# Side-chain edits at the interface of an antibody Fv and a HicB antitoxin

The target was a type II toxin-antitoxin system HicB family antitoxin from Gemmatimonadota, possibly a single domain: MIEYRGYTGIFEYDEEYEFFSGHIIDTRDGINFEGRTVAELKESMRHAVDDYLEFCEEKGRESPGCG

The starting antibody Fv had these variable domains: VH: EVQLQQSGAELVKPGASVKLSCKASGYSFTSYYIYWVKQRPGQGPEWIGEIIAYLGLTKFNEKFKSKATLTVDKSSSTAYIQLSSLTSEDSAVYYCSSKHAYLPDLELYTYWGQGTTLTVSS VL: DVVMTQTPKFLLVSAGDRVTITCKASQSVGNNLAWYQQKPGQSPKLLIYYASNRYTGVPDRFTGSGYGTDFTFTISAVQAEDLAVYFCQQSSPFHLTFGGGTKLEIK

Computed backbone of the complex, before any changes:
């Protein structure tokens, strides 16, 4: 598990595609992130959360769980 | 609004390669998955693969791993598919489709390009 | 991989008829099943997602149902403009697979 800005992400290694795949567990919306390494995965999660919160702000939705 | 503009029709000879493009516009933020789909006349679509625009990571239908190469150019918001060693079996309409990396209210947003017709003929 | 088996492959009906199309998955996909309409010469358009939710702007004559492996798509009163090929799609994080399609014609 990894955390960023109050959101929790879980992830696993996908042996078929040979990279990590993860998602945020504490939102109504499906937020996904990926990475070849754990460092890249964390950067991807930060990008996904930041984009999601910007999207929510533009639509006038509250966070967390923007929904 | 997201729009996907695909490149024009192609007529090519067997054994050649071709590169098709899919230019996205209307972004307010840019976490997209770009899907590529092949559709032969009278048949259902076939998923070729996808590319995650942020990182360039790809997933492929096993049938297409040796046939197709997926790339993106983030600066032009354009995804590409290159098809190699063309045969008549590659003649089809090729679509790009996209969605955000996330879905508000669990809705799936799917945007489709207009399709590119590829004809492989001797 | 999940194989989607769609029936029937072809329907010829009259305006006002009820149409039913089914898709069966080779393994459970939960509610991760969508239905598309593709009119001649056009790209596919999403009609139904998560098995039963109508996409924005889709008329209420289009409905979907099902969970797991067995899914049904219904047009309650077919109109002439509904002439199209219809197909299902399961969407998973790793693979997308489509049904073979149903060509709907209106006499």
């Amino acid at each position: 598990m990894i955390e960023y800005r109050g959101y929790t992400g879980i992830f696993e290694y996908d042996e078929e595609y040979e990279f990590f795949s993860g998602h945020i567990i504490d939102t109504r919306d499906g937020i996904n992130f990926e990475g070849r390494t754990v460092a890249e995965l964390k950067e991807s999660m930060r990008h996904a959360v930041d984009d999601y919160l910007e999207f929510c702000e533009e639509k006038g939705r509250e966070s967390p769980g923007c929904g | 609004e997201v729009q996907l503009q695909q490149s024009g029709a192609e007529l090519v000879k067997p054994g050649a390669s071709v590169k098709l493009s899919c230019k996205a516009s209307g972004y307010s933020f840019t976490s997209y998955y770009i899907y590529w789909v092949k559709q032969r006349p009278g048949q259902g679509p076939e998923w070729i693969g996808e590319i995650i625009a942020y990182l360039g990571l790809t997933k492929f239908n096993e049938k297409f791993k040796s046939k197709a190469t997926l790339t993106v150019d983030k600066s032009s918001s354009t995804a590409y598919i290159q098809l190699s060693s063309l045969t008549s079996e590659d003649s089809a309409v090729y679509y790009c489709s996209s969605k955000h990396a996330y879905l508000p209210d669990l809705e799936l947003y799917t945007y489709w390009g207009q399709g590119t017709t590829l004809t492989v003929s001797s | 991989d999940v194989v989607m088996t769609q029936t029937p492959k072809f329907l010829l009906v009259s305006a006002g008829d009820r149409v039913t199309i089914t898709c069966k998955a080779s393994q459970s996909v939960g509610n991760n099943l969508a239905w598309y309409q593709q009119k001649p010469g056009q790209s596919p358009k999403l009609l139904i997602y998560y098995a039963s939710n109508r996409y924005t702007g889709v008329p209420d004559r289009f409905t979907g149902s099902g969970y797991g492996t067995d899914f049904t798509f219904t047009i309650s009163a077919v109109q002439a403009e509904d002439l199209a090929v219809y197909f299902c799609q399961q969407s998973s994080p790793f693979h997308l697979t489509f049904g073979g399609g149903t060509k709907l014609e209106i006499k």

Binder residues carry the prefix H: (heavy) or L: (light) and are numbered sequentially along each chain; unprefixed residues belong to the target. All structures and binding outcomes were computed, and none was measured.

The site combined a helical face, running from Glu40 to Phe55, with strands bearing Phe19, Asn32 and Glu34 and their neighbouring loops. Initially, CDR-H1 reached Asp51, CDR-H2 spanned Phe19 to His47, CDR-H3 lay between Asn32 and Phe55, and CDR-L3 met Tyr17. Each variant was compared with the working design, the best obtained up to that point.

## The CDR-H2 and CDR-H3 loops

The variant H:L55D + H:L103N was a poorer predicted binder. H:Leu55 had packed against Glu40, with its backbone hydrogen-bonded to Arg36, while H:Leu103 had grazed Asp29 and Gly30. No reliable pose emerged, but replacing leucines with polar residues may have removed useful nonpolar surface.

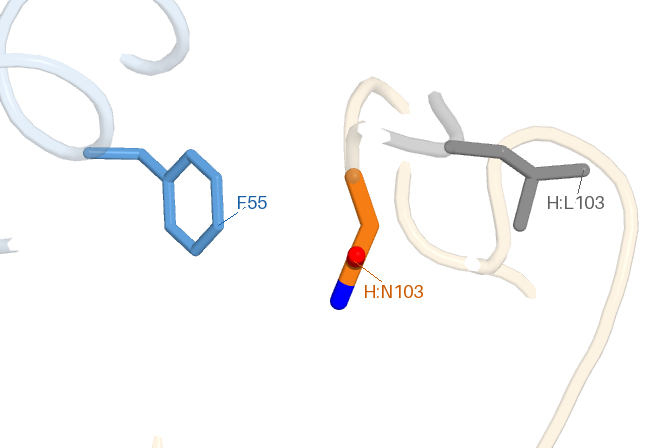
H:L103N near Phe55, with the old side chain gray, the new one orange and target residues blue. The close-ups each come from a single predicted structure, whose polar contacts are dashed; a bond that most other predictions lack is treated as absent in the text.

Predicted affinity fell with H:L55R + H:P104R. These edits replaced the leucine on Glu40 and the proline on Phe55, and the complex could not be placed with confidence. Positive charge at these positions was apparently no substitute for packing, despite the acidic surroundings.

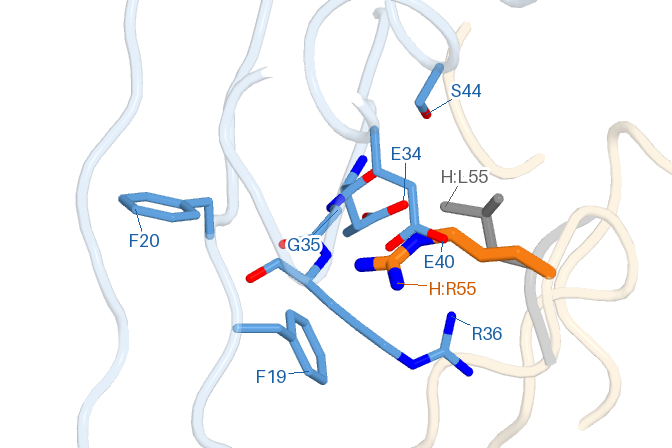
H:L55R laid onto the earlier pose, near Glu34, Arg36, Glu40 and Ser44.

H:T30R + H:L57V + H:P104N + H:D105Y came out behind in the prediction, also without a dependable pose. H:Thr30 had only brushed the helix, and H:Asp105 had lacked a steady partner. Shortening H:Leu57, which covered Phe19 and Glu34 through Arg36, or losing the proline on Phe55 were plausible causes.

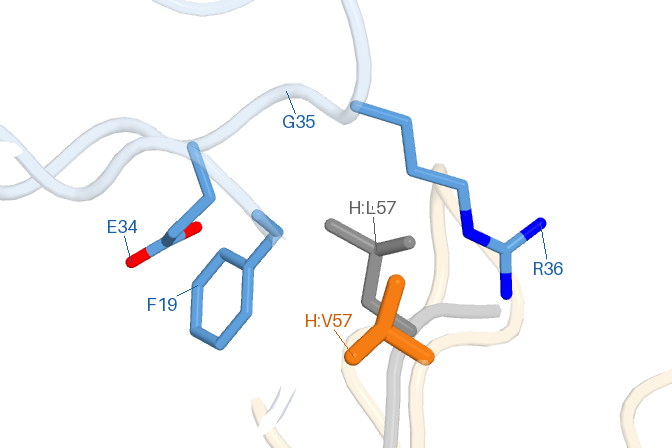
H:L57V beside Phe19, Glu34, Gly35 and Arg36.

With H:L103I + H:P104I, the modelled interface improved greatly. The pose shifted, and H:Ile103 packed on Tyr52 and Phe55. H:Ile104 lay against Gly30 and Asn32 and formed a backbone-to-backbone hydrogen bond with Gly30. Unlike proline, isoleucine has an amide hydrogen, and its branched side chain favors an extended backbone, so it may have helped the loop pair with the target.

Elsewhere, H:Tyr102 paired with the Asn32 backbone, H:His100 hydrogen-bonded to Asp51, and H:Lys59 formed a salt bridge with Glu34. Some packing on Tyr17, Ile31 and Glu34 was lost. This variant became the working design.

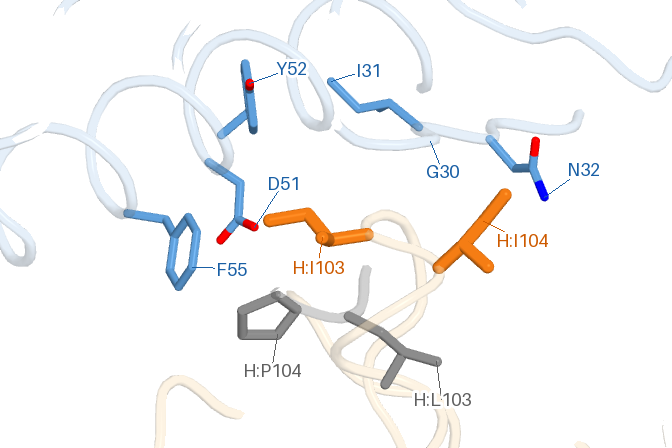
H:L103I + H:P104I near Gly30, Asn32, Tyr52 and Phe55, with the old binder laid onto the new pose.

## The helical face and the adjacent strand

H:A53P + H:Y54F + H:I103F + H:L108Y was predicted to destabilize the complex severely. H:Phe54 still packed on Glu43 and His47 but lacked the hydroxyl that had bonded to Glu43, and the H:His100 bond to Asp51 also disappeared. H:Phe103 kept its aromatic partners, while positions 53 and 108 made no steady contact. The lost hydrogen bonds offered a likely explanation, although no edit was isolated.

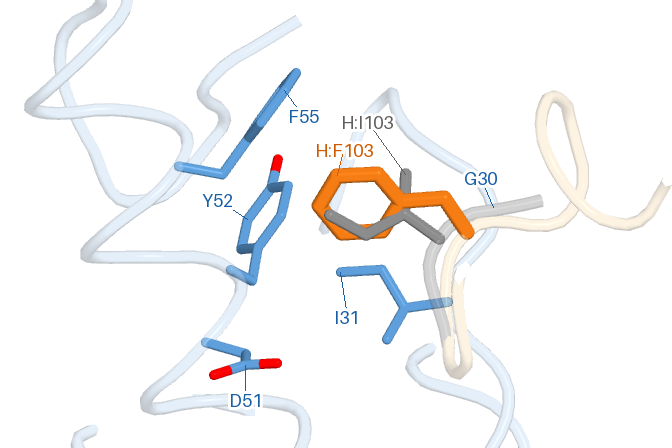
H:I103F near Ile31, Tyr52 and Phe55.

The single edit H:S31V gave a far poorer predicted binder. H:Ser31 had hydrogen-bonded to Asp51, and the variant had no well-defined pose. Valine probably failed by presenting methyl groups to a carboxylate that needed a donor.

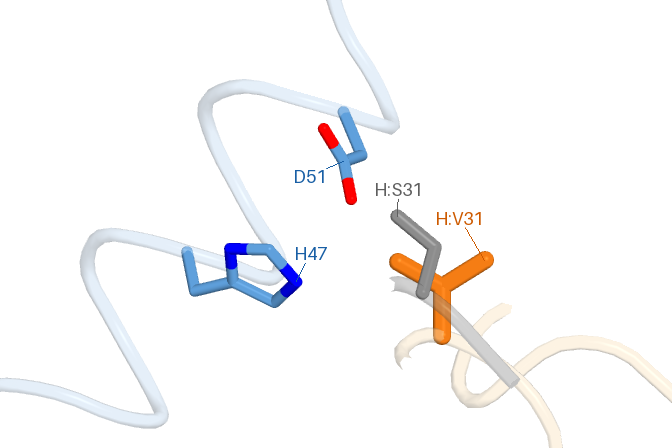
H:S31V beside His47 and Asp51.

For H:A101I + L:F94I, predicted affinity fell sharply. H:Ile101 bonded to Asn32 and packed on Ala48, where alanine had made little contact, but the pose moved. H:Tyr102 lost its bonds to Asn32 and His47, and H:His100 lost Asp51. L:Ile94 retained Tyr17 without the phenylalanine's reach to Asp14 and Phe19. The new contacts seemed to come at the expense of better ones.

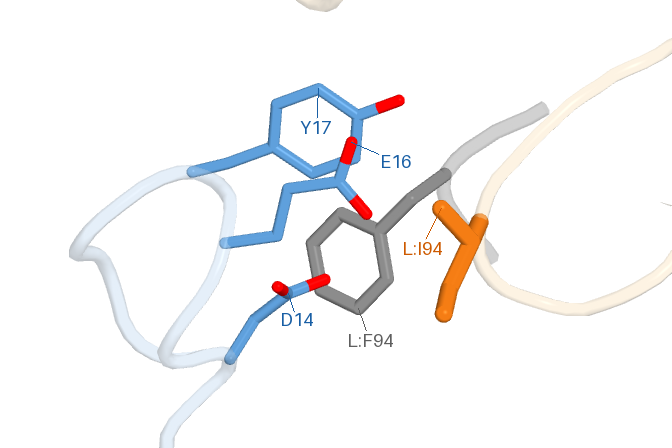
L:F94I near Asp14, Glu16 and Tyr17, with the old binder laid onto the new pose.

The modelled interface deteriorated markedly with H:Y54L + H:Y102G. H:Leu54 packed on Ser44 and His47 but no longer bonded to Glu43. H:Tyr102 had rested on His47, Ala48 and Asp51 while bonding to His47 and Asn32, whereas glycine merely skimmed the surface. Its lack of a side chain probably left a gap and loosened the loop.

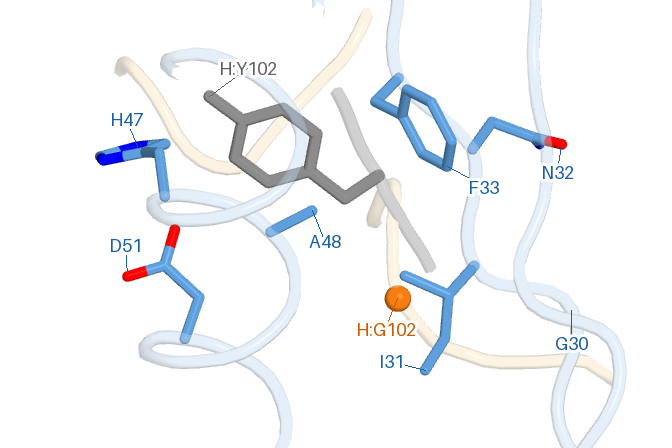
H:Y102G near Asn32, His47, Ala48 and Asp51.

H:Y32L + H:I103L + H:I104P + H:E107Y came out behind in the prediction. Neither H:Leu32 nor H:Tyr107 held a steady contact. Restoring the original residues at 103 and 104 removed the packing on Tyr52 and the backbone bond to Gly30. The pose shifted, and the H:Lys59 salt bridge, the H:His100 bond and the H:Tyr102 backbone pairing vanished, suggesting that the isoleucine pair had supported this wider network.

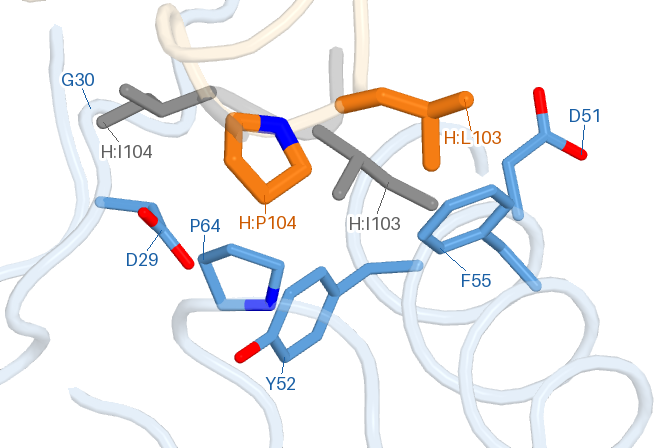
H:I103L + H:I104P near Asp29, Gly30, Tyr52 and Phe55, with the old binder laid onto the new pose.

A much poorer predicted binder resulted from H:Y54G + H:I103L. H:Leu103 still packed on Tyr52 and Phe55, and on Ile31 as well. H:Gly54, however, lost hold of Glu43 and His47, and H:Tyr102 lost its bond to His47. Removal of H:Tyr54 therefore seemed the likelier cause.

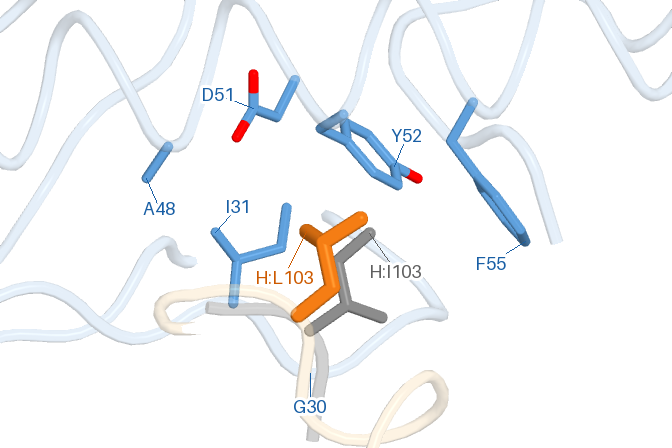
H:I103L near Ile31, Tyr52 and Phe55.

H:L55N + H:Y102S + H:D105N + L:F94M was predicted to destabilize the complex. In a shifted pose, H:Asn55 traded packing on Glu40 and Ser44 for a bond to the Glu34 backbone. H:Ser102 bonded to the backbone of Ala48 and Tyr52 but gave up Asn32 and His47, and L:Met94 left the Tyr17 patch for Asn32. H:Asn105 removed a negative charge near Asp29, apparently too little to offset these losses, the broken H:Lys59 salt bridge and the missing H:Tyr54 bond to Glu43.

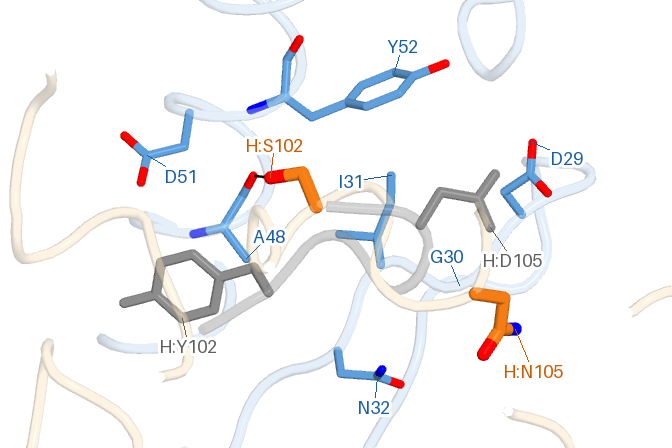
H:Y102S + H:D105N near Asp29, Asn32, Ala48 and Tyr52.

## The rim of the interface

Predicted affinity rose with H:E107K, which was carried forward. Both glutamate and lysine only grazed Asn32; elsewhere, H:Leu55 gained packing on Glu43 and H:Leu57 lost it on Arg36. These contacts did not explain the gain, but the charge reversal may have suited the acidic target at longer range.

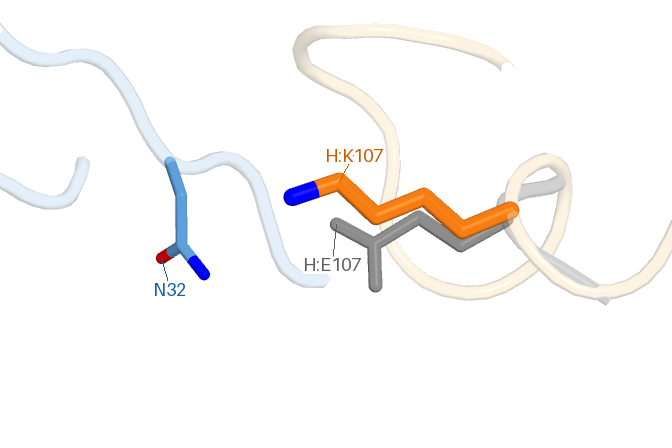
H:E107K beside Asn32.

H:Y33D + H:D105F + H:L108H + H:Y109T was a better predicted binder and became the working design. H:Phe105 packed on Asp29 and Phe55, replacing an aspartate that had sat close to the like-charged Asp29. This was the most plausible source of the gain, though it was not tested alone. H:Asp33 introduced a potential repulsion with Glu34, where tyrosine had by then had no steady contact, and positions 108 and 109 remained without partners.

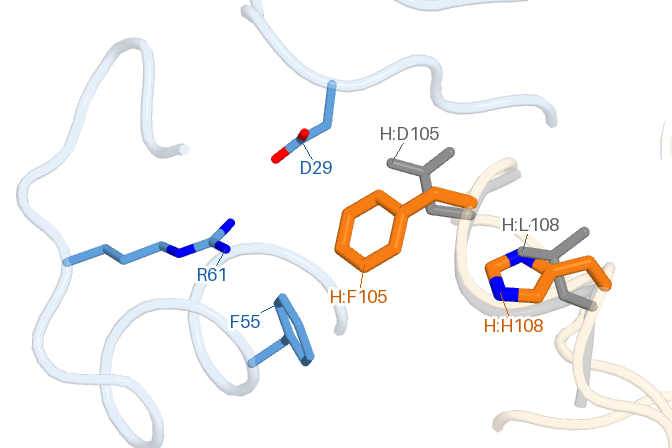
H:D105F + H:L108H, with Asp29, Phe55 and Arg61.

The modelled interface deteriorated with H:L106I + L:P93G. Isoleucine packed on Phe55 as leucine had, while glycine lost the proline's faint contact with Glu34. L:His95 gained packing on Tyr17, but L:Phe94 lost Asp14, perhaps because CDR-L3 had become more flexible.

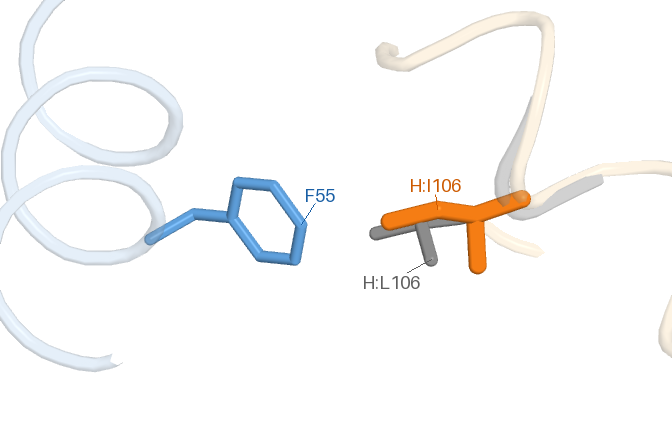
H:L106I beside Phe55.

L:V29I left predicted affinity essentially unchanged and was not retained. Neither side chain at this CDR-L1 position made steady contact with the target.

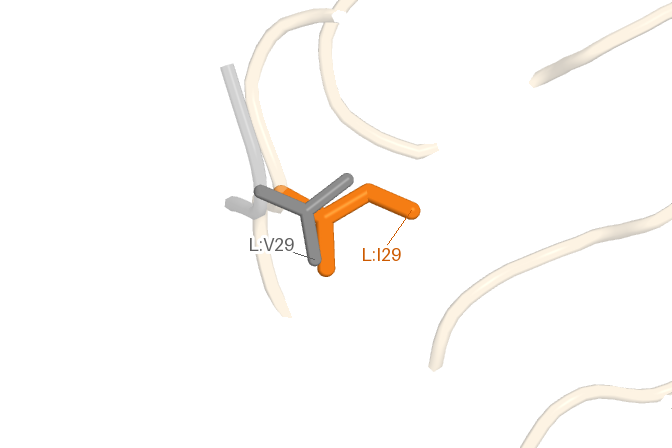
L:V29I, with no target residue close enough to be drawn.

## Requirements of the site

The best design combined H:Y33D + H:L103I + H:P104I + H:D105F + H:E107K + H:L108H + H:Y109T and was a far better predicted binder than the starting Fv, with a confidently modelled interface.

Its sequences were: VH: EVQLQQSGAELVKPGASVKLSCKASGYSFTSYDIYWVKQRPGQGPEWIGEIIAYLGLTKFNEKFKSKATLTVDKSSSTAYIQLSSLTSEDSAVYYCSSKHAYIIFLKHTTYWGQGTTLTVSS VL: DVVMTQTPKFLLVSAGDRVTITCKASQSVGNNLAWYQQKPGQSPKLLIYYASNRYTGVPDRFTGSGYGTDFTFTISAVQAEDLAVYFCQQSSPFHLTFGGGTKLEIK

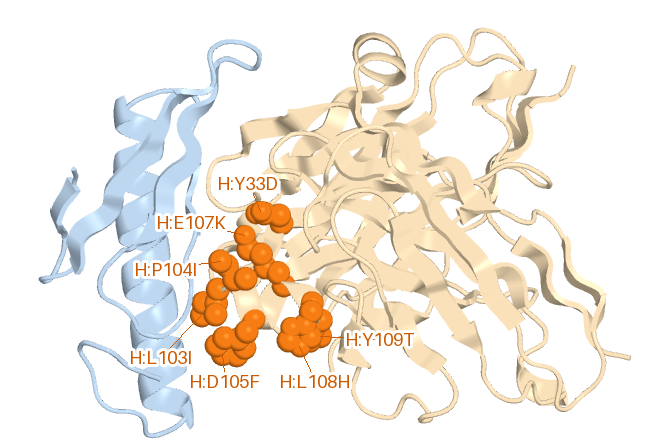
The final complex, with the target pale blue, the binder pale orange and side chains differing from the start as orange spheres.

The predictions favored a CDR-H3 that paired with the backbone of Gly30 and Asn32 while covering Tyr52 and Phe55 with hydrophobic side chains. H:Tyr102, H:Ile103, H:Ile104, H:Phe105 and H:Leu106 supplied this arrangement. On the helix, they favored a small hydrogen-bond donor at H:31 and histidine at H:100 for Asp51, with tyrosines at H:54 and H:102 to combine packing with bonds to Glu43 and His47. H:Leu55, H:Leu57 and L:Phe94 provided the flanking packing, and H:Lys59 paired with Glu34.

The predictions weighed against valine at H:31 and favored lysine over glutamate at H:107, the only positions where a lone edit changed the outcome. Combined edits further suggested avoiding loss of either interface tyrosine, polar residues at H:55, bulk at H:101, proline at H:104 and negative charge beside Asp29. H:Asp33 and H:Glu50 remained close to Glu34, so these acidic residues were tolerated in the models without evidence that they helped.